# Substitutions in a minibinder against UspA

The target was the universal stress protein UspA from Rhodobacterales.

Target sequence: MFRHIMVPVDLANTDRLARALEVTADAARHYHARVTYVSASNTAPTEVADAPDEFRRKLGTFAAGQAQEHGIEAEGHALILPDARSDLDGALVETAREVGADLVIMASHDPGIVDHFWSSNGGAVARHSDASVMLVRGD

Starting minibinder: EEEEEEEELEAFEEILNKTGFGLPREPDFLIILILKNPNGPPKFFKFDPKTRKFVKITEEEAEELLKKQ

Predicted complex (target, then binder):
Amino acid sequence: MFRHIMVPVDLANTDRLARALEVTADAARHYHARVTYVSASNTAPTEVADAPDEFRRKLGTFAAGQAQEHGIEAEGHALILPDARSDLDGALVETAREVGADLVIMASHDPGIVDHFWSSNGGAVARHSDASVMLVRGD
Amino acid sequence: EEEEEEEELEAFEEILNKTGFGLPREPDFLIILILKNPNGPPKFFKFDPKTRKFVKITEEEAEELLKKQ
Repeated sequence: MFRHIMVPVDLANTDRLARALEVTADAARHYHARVTYVSASNTAPTEVADAPDEFRRKLGTFAAGQAQEHGIEAEGHALILPDARSDLDGALVETAREVGADLVIMASHDPGIVDHFWSSNGGAVARHSDASVMLVRGD
Repeated sequence: EEEEEEEELEAFEEILNKTGFGLPREPDFLIILILKNPNGPPKFFKFDPKTRKFVKITEEEAEELLKKQ
């Protein structure tokens, strides 16, 4: 029943999300859904990218790699936020609504990060969007 | 409503089985599924790796699981 899956990803740690990315690809193939990989950066330089345009390109390259590797339709959606830590909840809810996502798959390799993400981001998405949510914690 | 819910749970259970999730040798493994319900509040489920099925839980139980793990 799902047609569009949104997946928040941390571009600095994509190799630690392998299982969540496999679940995403399998779900996309099962439902014939497209995937939007969402990643946030603030406006200041980060270890992933020095400028917003470079960040968007890196995210697009990541999405294209997932599409090629898994045989799915995928795109990247960059969020450039003045303060990514405090703005992310609202930005994820707005993005899910804007792209028309009906499923959000959120993952983390760190139990402490999953707890924080649920209290700040996953909970906000579940309470304030039209999308169903899968939370994955584990390697 | 309940029939559609069961179909969605079964689909995710099949997806997770294909990806190799659900074996207890992975510490801290946790999957929570939150299904939107157009006629009421969202429903919460936890994946049980022994039965390889989603078990219905409350929102409060889901929050506790995420905080304690």

All structures and outcomes were computed rather than measured, with each effect judged by comparing predicted interfaces.

## L16→I, F29→K, K67→R

With L16→I, F29→K and K67→R, predicted affinity was essentially unchanged, and the starting design remained the current lead. In the binder's first helix, I16 lost leucine's contact with target V23. The loop residue K29 settled against target G138, while R67 in the second helix loosened its contact with target D115.

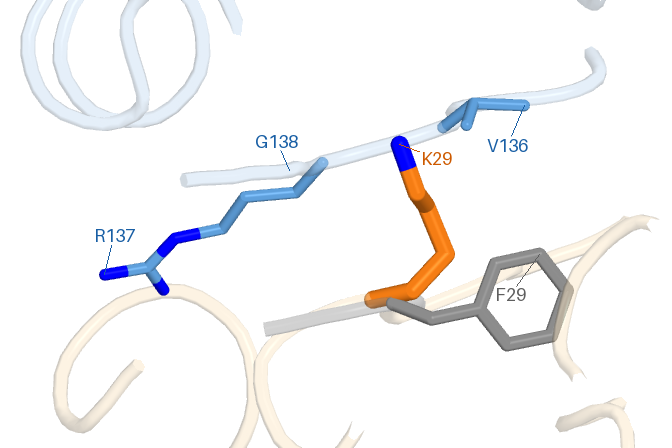
F29→K beside target V136, R137 and G138, with the old side chain gray, the new one orange and target residues blue. Each close-up shows one of several predicted models, with close polar atoms joined by dashes; the text follows the consensus of the predictions, so the two can differ.

## D28→I, I32→K, E59→D

Computed binding went down with D28→I, I32→K and E59→D, which were discarded. I32, in the binder's first strand, had paired backbone to backbone with target L135; K32 paired with target V133 instead, in a shifted pose. Lysine may have suited this hydrophobic site poorly. The shorter D59 also lost the salt bridge to target R127, while I28 only grazed the target.

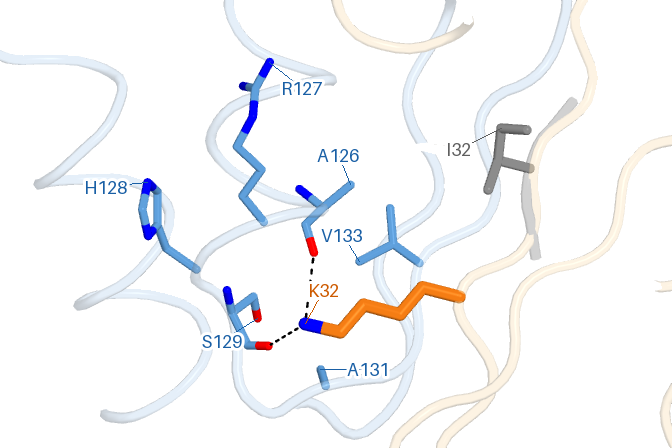
I32→K near target A126, S129 and V133, with the old binder overlaid on the new pose.

## T19→R, E59→R, Q69→H

The variant carrying T19→R, E59→R and Q69→H came out ahead in the prediction and became the current lead. In the first helix, T19 had rested against target E22, V23 and D26; arginine formed a salt bridge with that aspartate, despite the nearby target R29. R59 exchanged a bridge to target R127 for one to D115 and hydrogen-bonded to the backbone of target W118. H69 lost contact with target R137. Either arginine could have contributed by reaching an acidic partner.

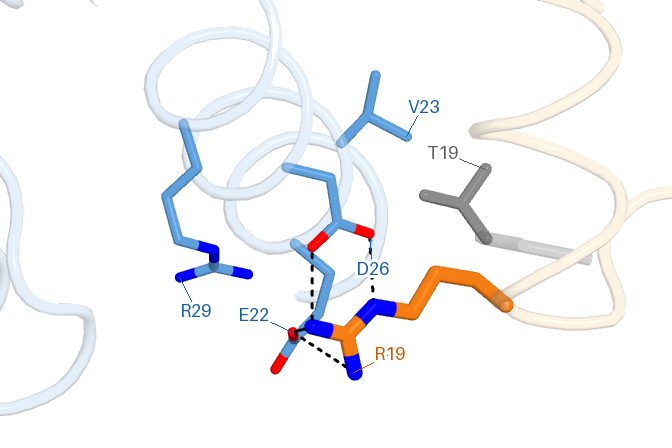
T19→R among target E22, V23, D26 and R29.

## L30→A, R59→E, K67→I

Predicted affinity fell with L30→A, R59→E and K67→I, and the current lead was kept. A30 preserved the strand's backbone bond to target R137, but E59 lost arginine's links to target D115 and W118, and I67 left target P111. Binder P42 and F44 also disengaged from target W118 and V114, so the cost may have been spread across this patch.

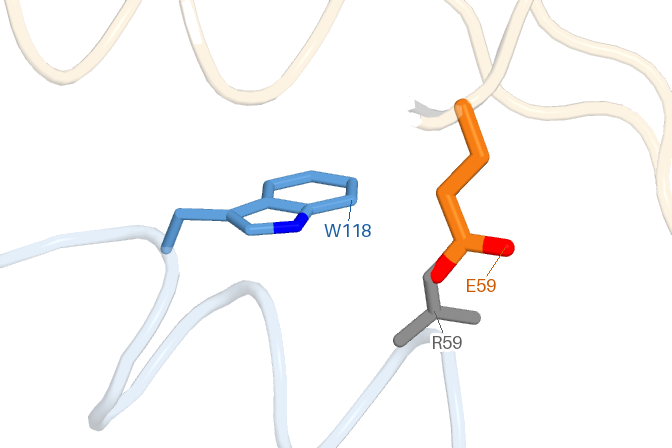
R59→E near target W118, with the old binder overlaid on the new pose.

## A11→F, F12→Y, P41→W

A11→F, F12→Y and P41→W came out behind in the prediction and were dropped. In the first helix, A11 had touched target H30, and F12 had nestled among target F2, Y31, L103 and M134. The pose shifted, and neither replacement held a steady contact, suggesting crowding. The loop's W41 reached target W118 and S120 as well as V125, evidently without compensating.

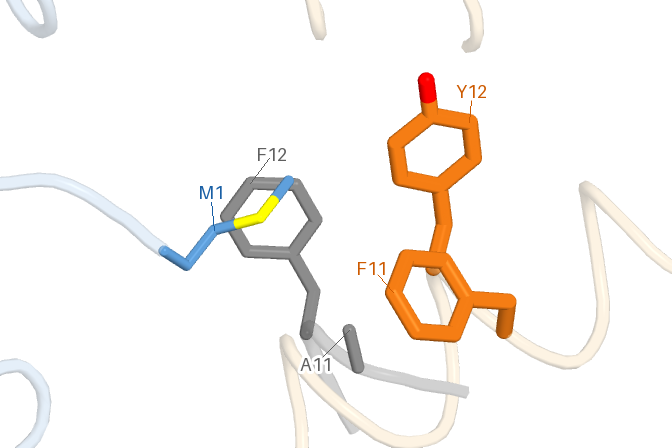
A11→F and F12→Y near target M1, with the old binder overlaid on the new pose.

## F12→L, I32→A, I34→E

Predicted affinity was lower for F12→L, I32→A and I34→E, so none was retained. The smaller L12 kept target F2 and M134 but lost Y31 and L103. Both strand substitutions preserved their backbone bonds, although E34 gave up side-chain packing on target V133 while hydrogen-bonding to target S119. Reduced hydrophobic contact was a plausible cause.

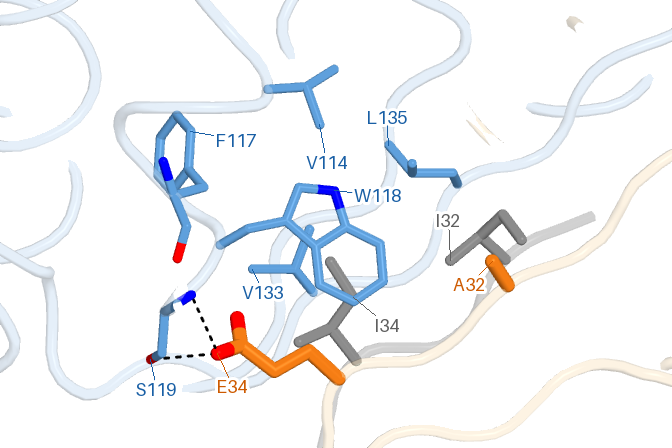
I34→E and I32→A beside target W118, S119, V133 and L135.

## E26→L, I34→P, L35→A

Computed binding dropped sharply with E26→L, I34→P and L35→A, leaving the current lead in place. Proline lacks the backbone NH used in strand pairing, which probably mattered: binder positions 30, 32 and 34 lost their bonds to target R137, L135 and V133. In the shifted pose, A35 bonded through its backbone to target R127. The loop's L26 also forfeited a salt bridge to target R19.

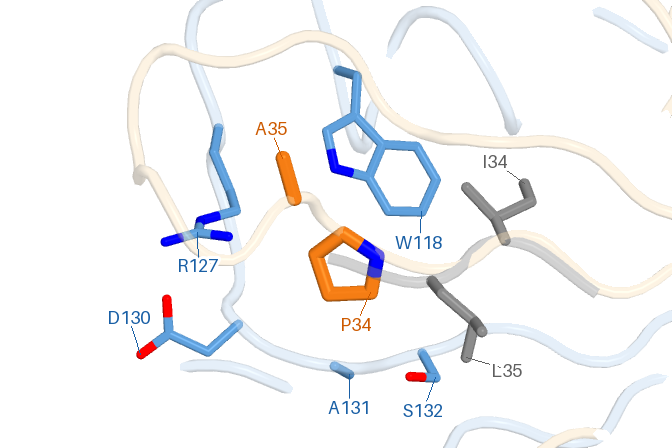
I34→P and L35→A near target R127, A131 and S132, with the old binder overlaid on the new pose.

## F12→Y, F29→W, L66→Q

The combination F12→Y, F29→W and L66→Q lowered predicted affinity and was set aside. Y12 hydrogen-bonded to target S132 but lost Y31, and W29 traded target G138 for V136. In the second helix, L66 had lain against target P111, L135 and R137, whereas polar Q66 only skimmed the surface. Added polarity at two largely hydrophobic sites may have been the cost.

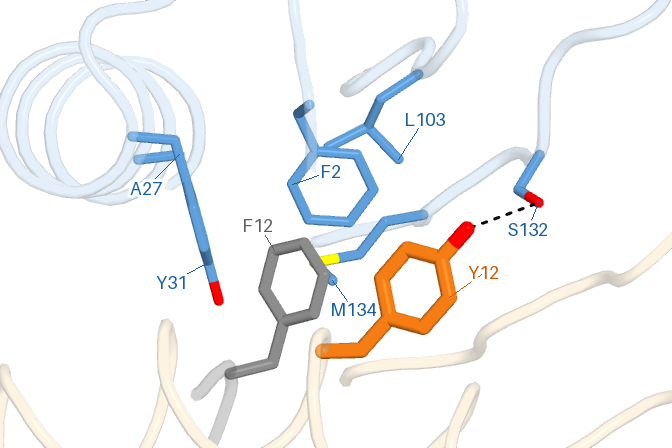
F12→Y among target F2, Y31, L103, S132 and M134.

## R19→E, G40→S, P42→G

With R19→E, G40→S and P42→G, computed binding went down, and the current lead stood. Charge reversal at binder position 19 removed the salt bridge to target D26, which would be expected to repel glutamate. In the loop, S40 lost glycine's backbone bond to target R127, and G42 lacked the ring that had rested on target W118. Any of these losses could have contributed.

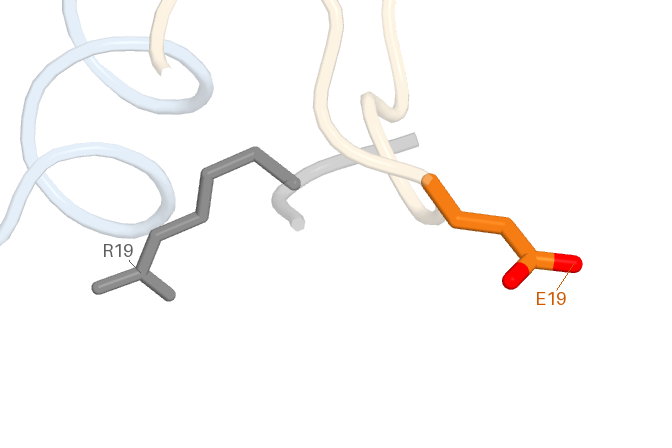
R19→E, with the old binder overlaid on the new pose and no target residue near enough to be drawn.

## D28→Y, P41→D, R59→Y

Predicted affinity declined with D28→Y, P41→D and R59→Y, which were not kept. Y28 remained peripheral, and charged D41 abandoned proline's hydrophobic contact with target V125. Y59 leaned on target W118 instead of bridging to D115, while binder P42 lost W118 and binder F44 moved onto it from V114. This rearrangement may have been unfavorable.

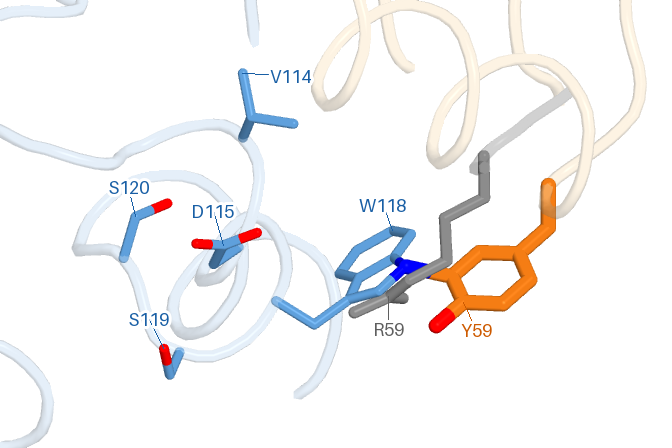
R59→Y near target V114, D115 and W118.

## E8→I, E26→H, D28→G

Predicted affinity rose with E8→I, E26→H and D28→G, giving a new current lead. In the first helix, I8 kept the contact with target F2, and binder E4 took over the hydrogen bond to the backbone of target M1. H26 exchanged a salt bridge with target R19 for contact with target D139, and G28 stayed peripheral. Isoleucine may have suited the aromatic neighbor better, and removing acids near the target's acidic C-terminus may also have helped.

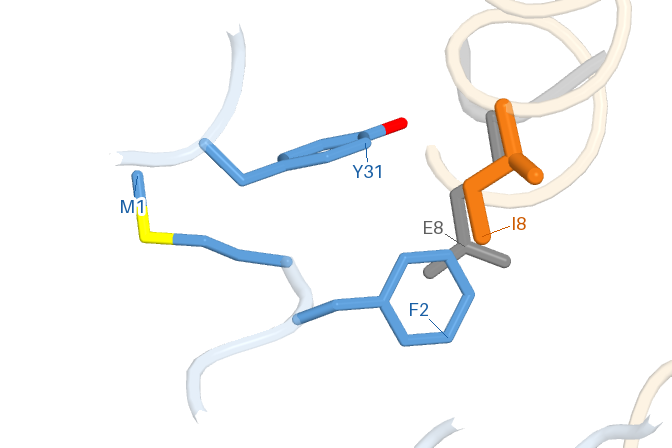
E8→I beside target M1, F2 and Y31.

## L16→Y, F21→Q, R59→I

L16→Y, F21→Q and R59→I finished far behind in the prediction and were rejected. Y16 added target V23 to its contact with M134, but Q21 lost the loop phenylalanine's packing against target R19 and V23, suggesting that a ring was useful there. I59 made no lasting contact, surrendering target D115 and W118.

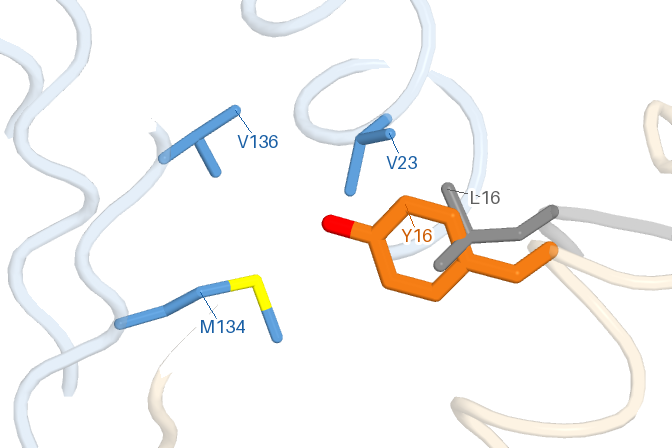
L16→Y near target V23, M134 and V136.

## F21→Y, I57→V, R59→E

Computed binding held about level with F21→Y, I57→V and R59→E, so the current lead was unchanged. Y21 preserved the ring's contacts with target R19 and V23 and added a hydrogen bond to target E22. Position 57 stayed off the interface. E59 placed a like charge near target D115, so either the arginine's salt bridge mattered little or tyrosine offset its loss.

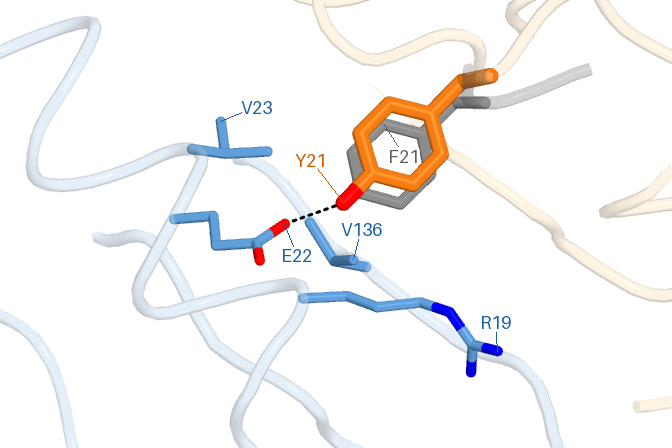
F21→Y among target R19, E22, V23 and V136.

## A11→L, G22→A, F29→L

Predicted affinity was higher with A11→L, G22→A and F29→L, and this variant became the current lead. L11 reached from the first helix to target Y31 while keeping H30, plausibly filling space that alanine had left open. L29 touched target R19 as phenylalanine had. A22 made no steady contact and may have stiffened its loop, although no substitution was tested alone.

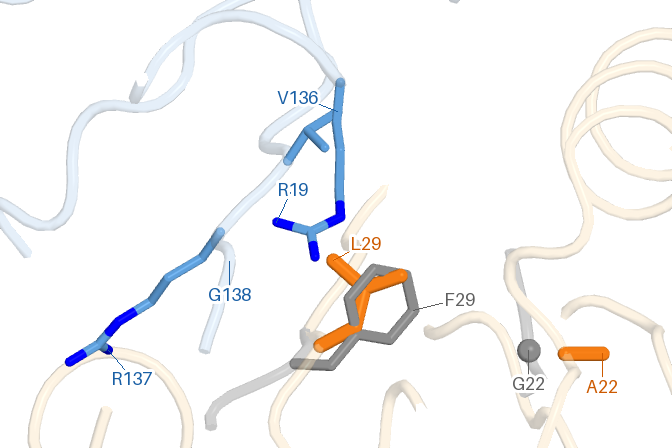
F29→L and G22→A near target R19, V136 and R137.

## I31→V, K56→R, K67→R

The conservative substitutions I31→V, K56→R and K67→R left predicted affinity much the same and were not adopted. V31 sat more firmly on target M134, R56 remained away from the target, and R67 eased off target P111. A new salt bridge between binder K18 and target D26 brought no evident net gain.

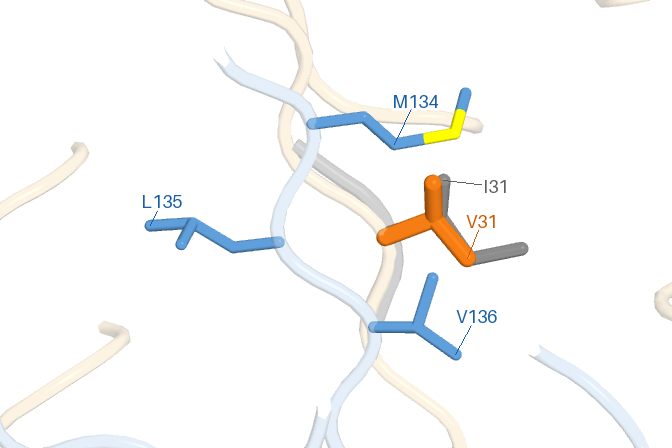
I31→V beside target M134, L135 and V136.

## I34→R, L35→V, P42→R

Predicted affinity fell steeply with I34→R, L35→V and P42→R, all of which were discarded. R34 left the hydrophobic site formed by target W118 and V133, R42 also lost W118, and V35 made no contact. The pose shifted and the strand slipped register, with binder L30 pairing to target L135 instead of R137. The site probably could not accommodate a long, charged side chain.

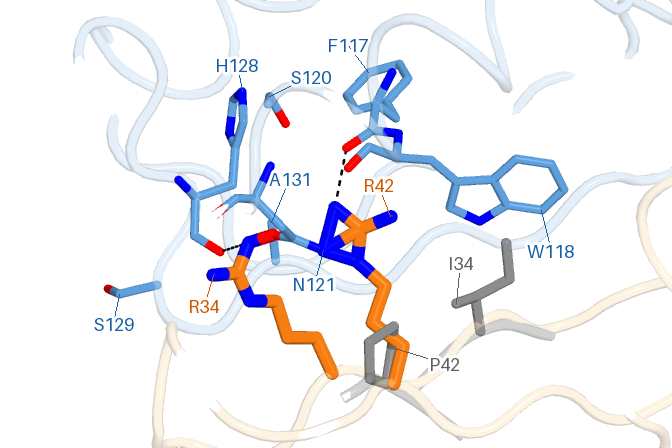
I34→R and P42→R near target F117, W118 and S129, with the old binder overlaid on the new pose.

## F12→Y, L30→F, R59→W

Computed binding went down markedly with F12→Y, L30→F and R59→W, and the current lead was retained. Y12 added target F2 to its contacts, F30 added packing against target R137, and W59 lay on target W118 without the bridge to D115. Binder L16 and F44 lost target M134 and V114. Burying the tyrosine hydroxyl may have been costly, but the contacts did not explain so large a drop.

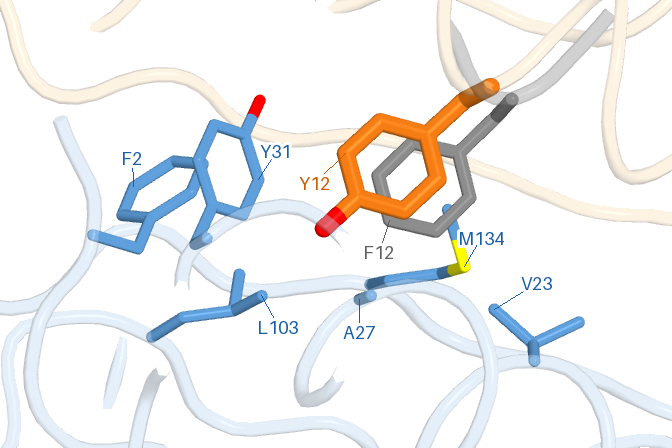
F12→Y among target F2, V23, A27 and M134.

## I8→L, I34→T, L66→I

The variant with I8→L, I34→T and L66→I came out behind in the prediction and was not kept. L8 touched target M1 as well as F2, and I66 preserved leucine's contacts with target P111, L135 and R137. T34 kept its backbone bond to target V133 but no longer packed against it, making this smaller, more polar residue the likeliest cause.

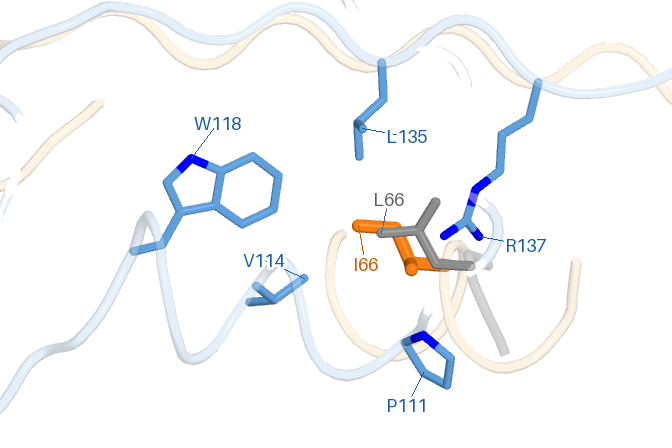
L66→I near target P111, L135 and R137.

## The final design and the target's preferences

The best design carried E8→I, A11→L, T19→R, G22→A, E26→H, D28→G, F29→L, E59→R and Q69→H. Its interface was confidently modelled, and its predicted affinity was far higher than at the start.

Final minibinder: EEEEEEEILELFEEILNKRGFALPRHPGLLIILILKNPNGPPKFFKFDPKTRKFVKITREEAEELLKKH

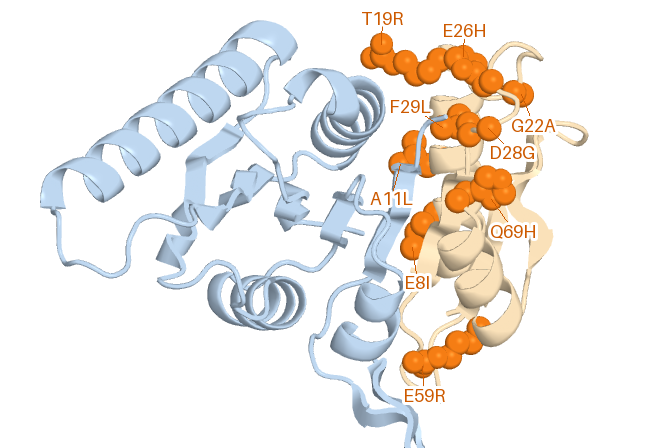
The final complex, with the target pale blue, the binder pale orange and side chains that differ from the start as orange spheres.

The predictions favored a binder strand whose L30, I32 and I34 paired with the backbone of target R137, L135 and V133. Isoleucine suited position 34, against target W118 and V133; every variant with a charged residue, threonine or proline there did worse.

On the first helix, they favored hydrophobic I8 against target F2, L11 against target H30 and Y31, and F12 against target V23, A27 and M134, with binder R19 bridging to target D26. An aromatic ring suited binder position 21, as did prolines at 41 and 42 beside target V125 and W118, and leucine at 66 beside target P111 and L135. Binder R59 complemented target D115 but did not appear indispensable.

Because substitutions came in groups, these preferences remained inferences. The predictions argued against tyrosine or leucine at binder position 12, an acid at 19, charged or polar replacements at hydrophobic contacts and, above all, disruption of the strand pairing.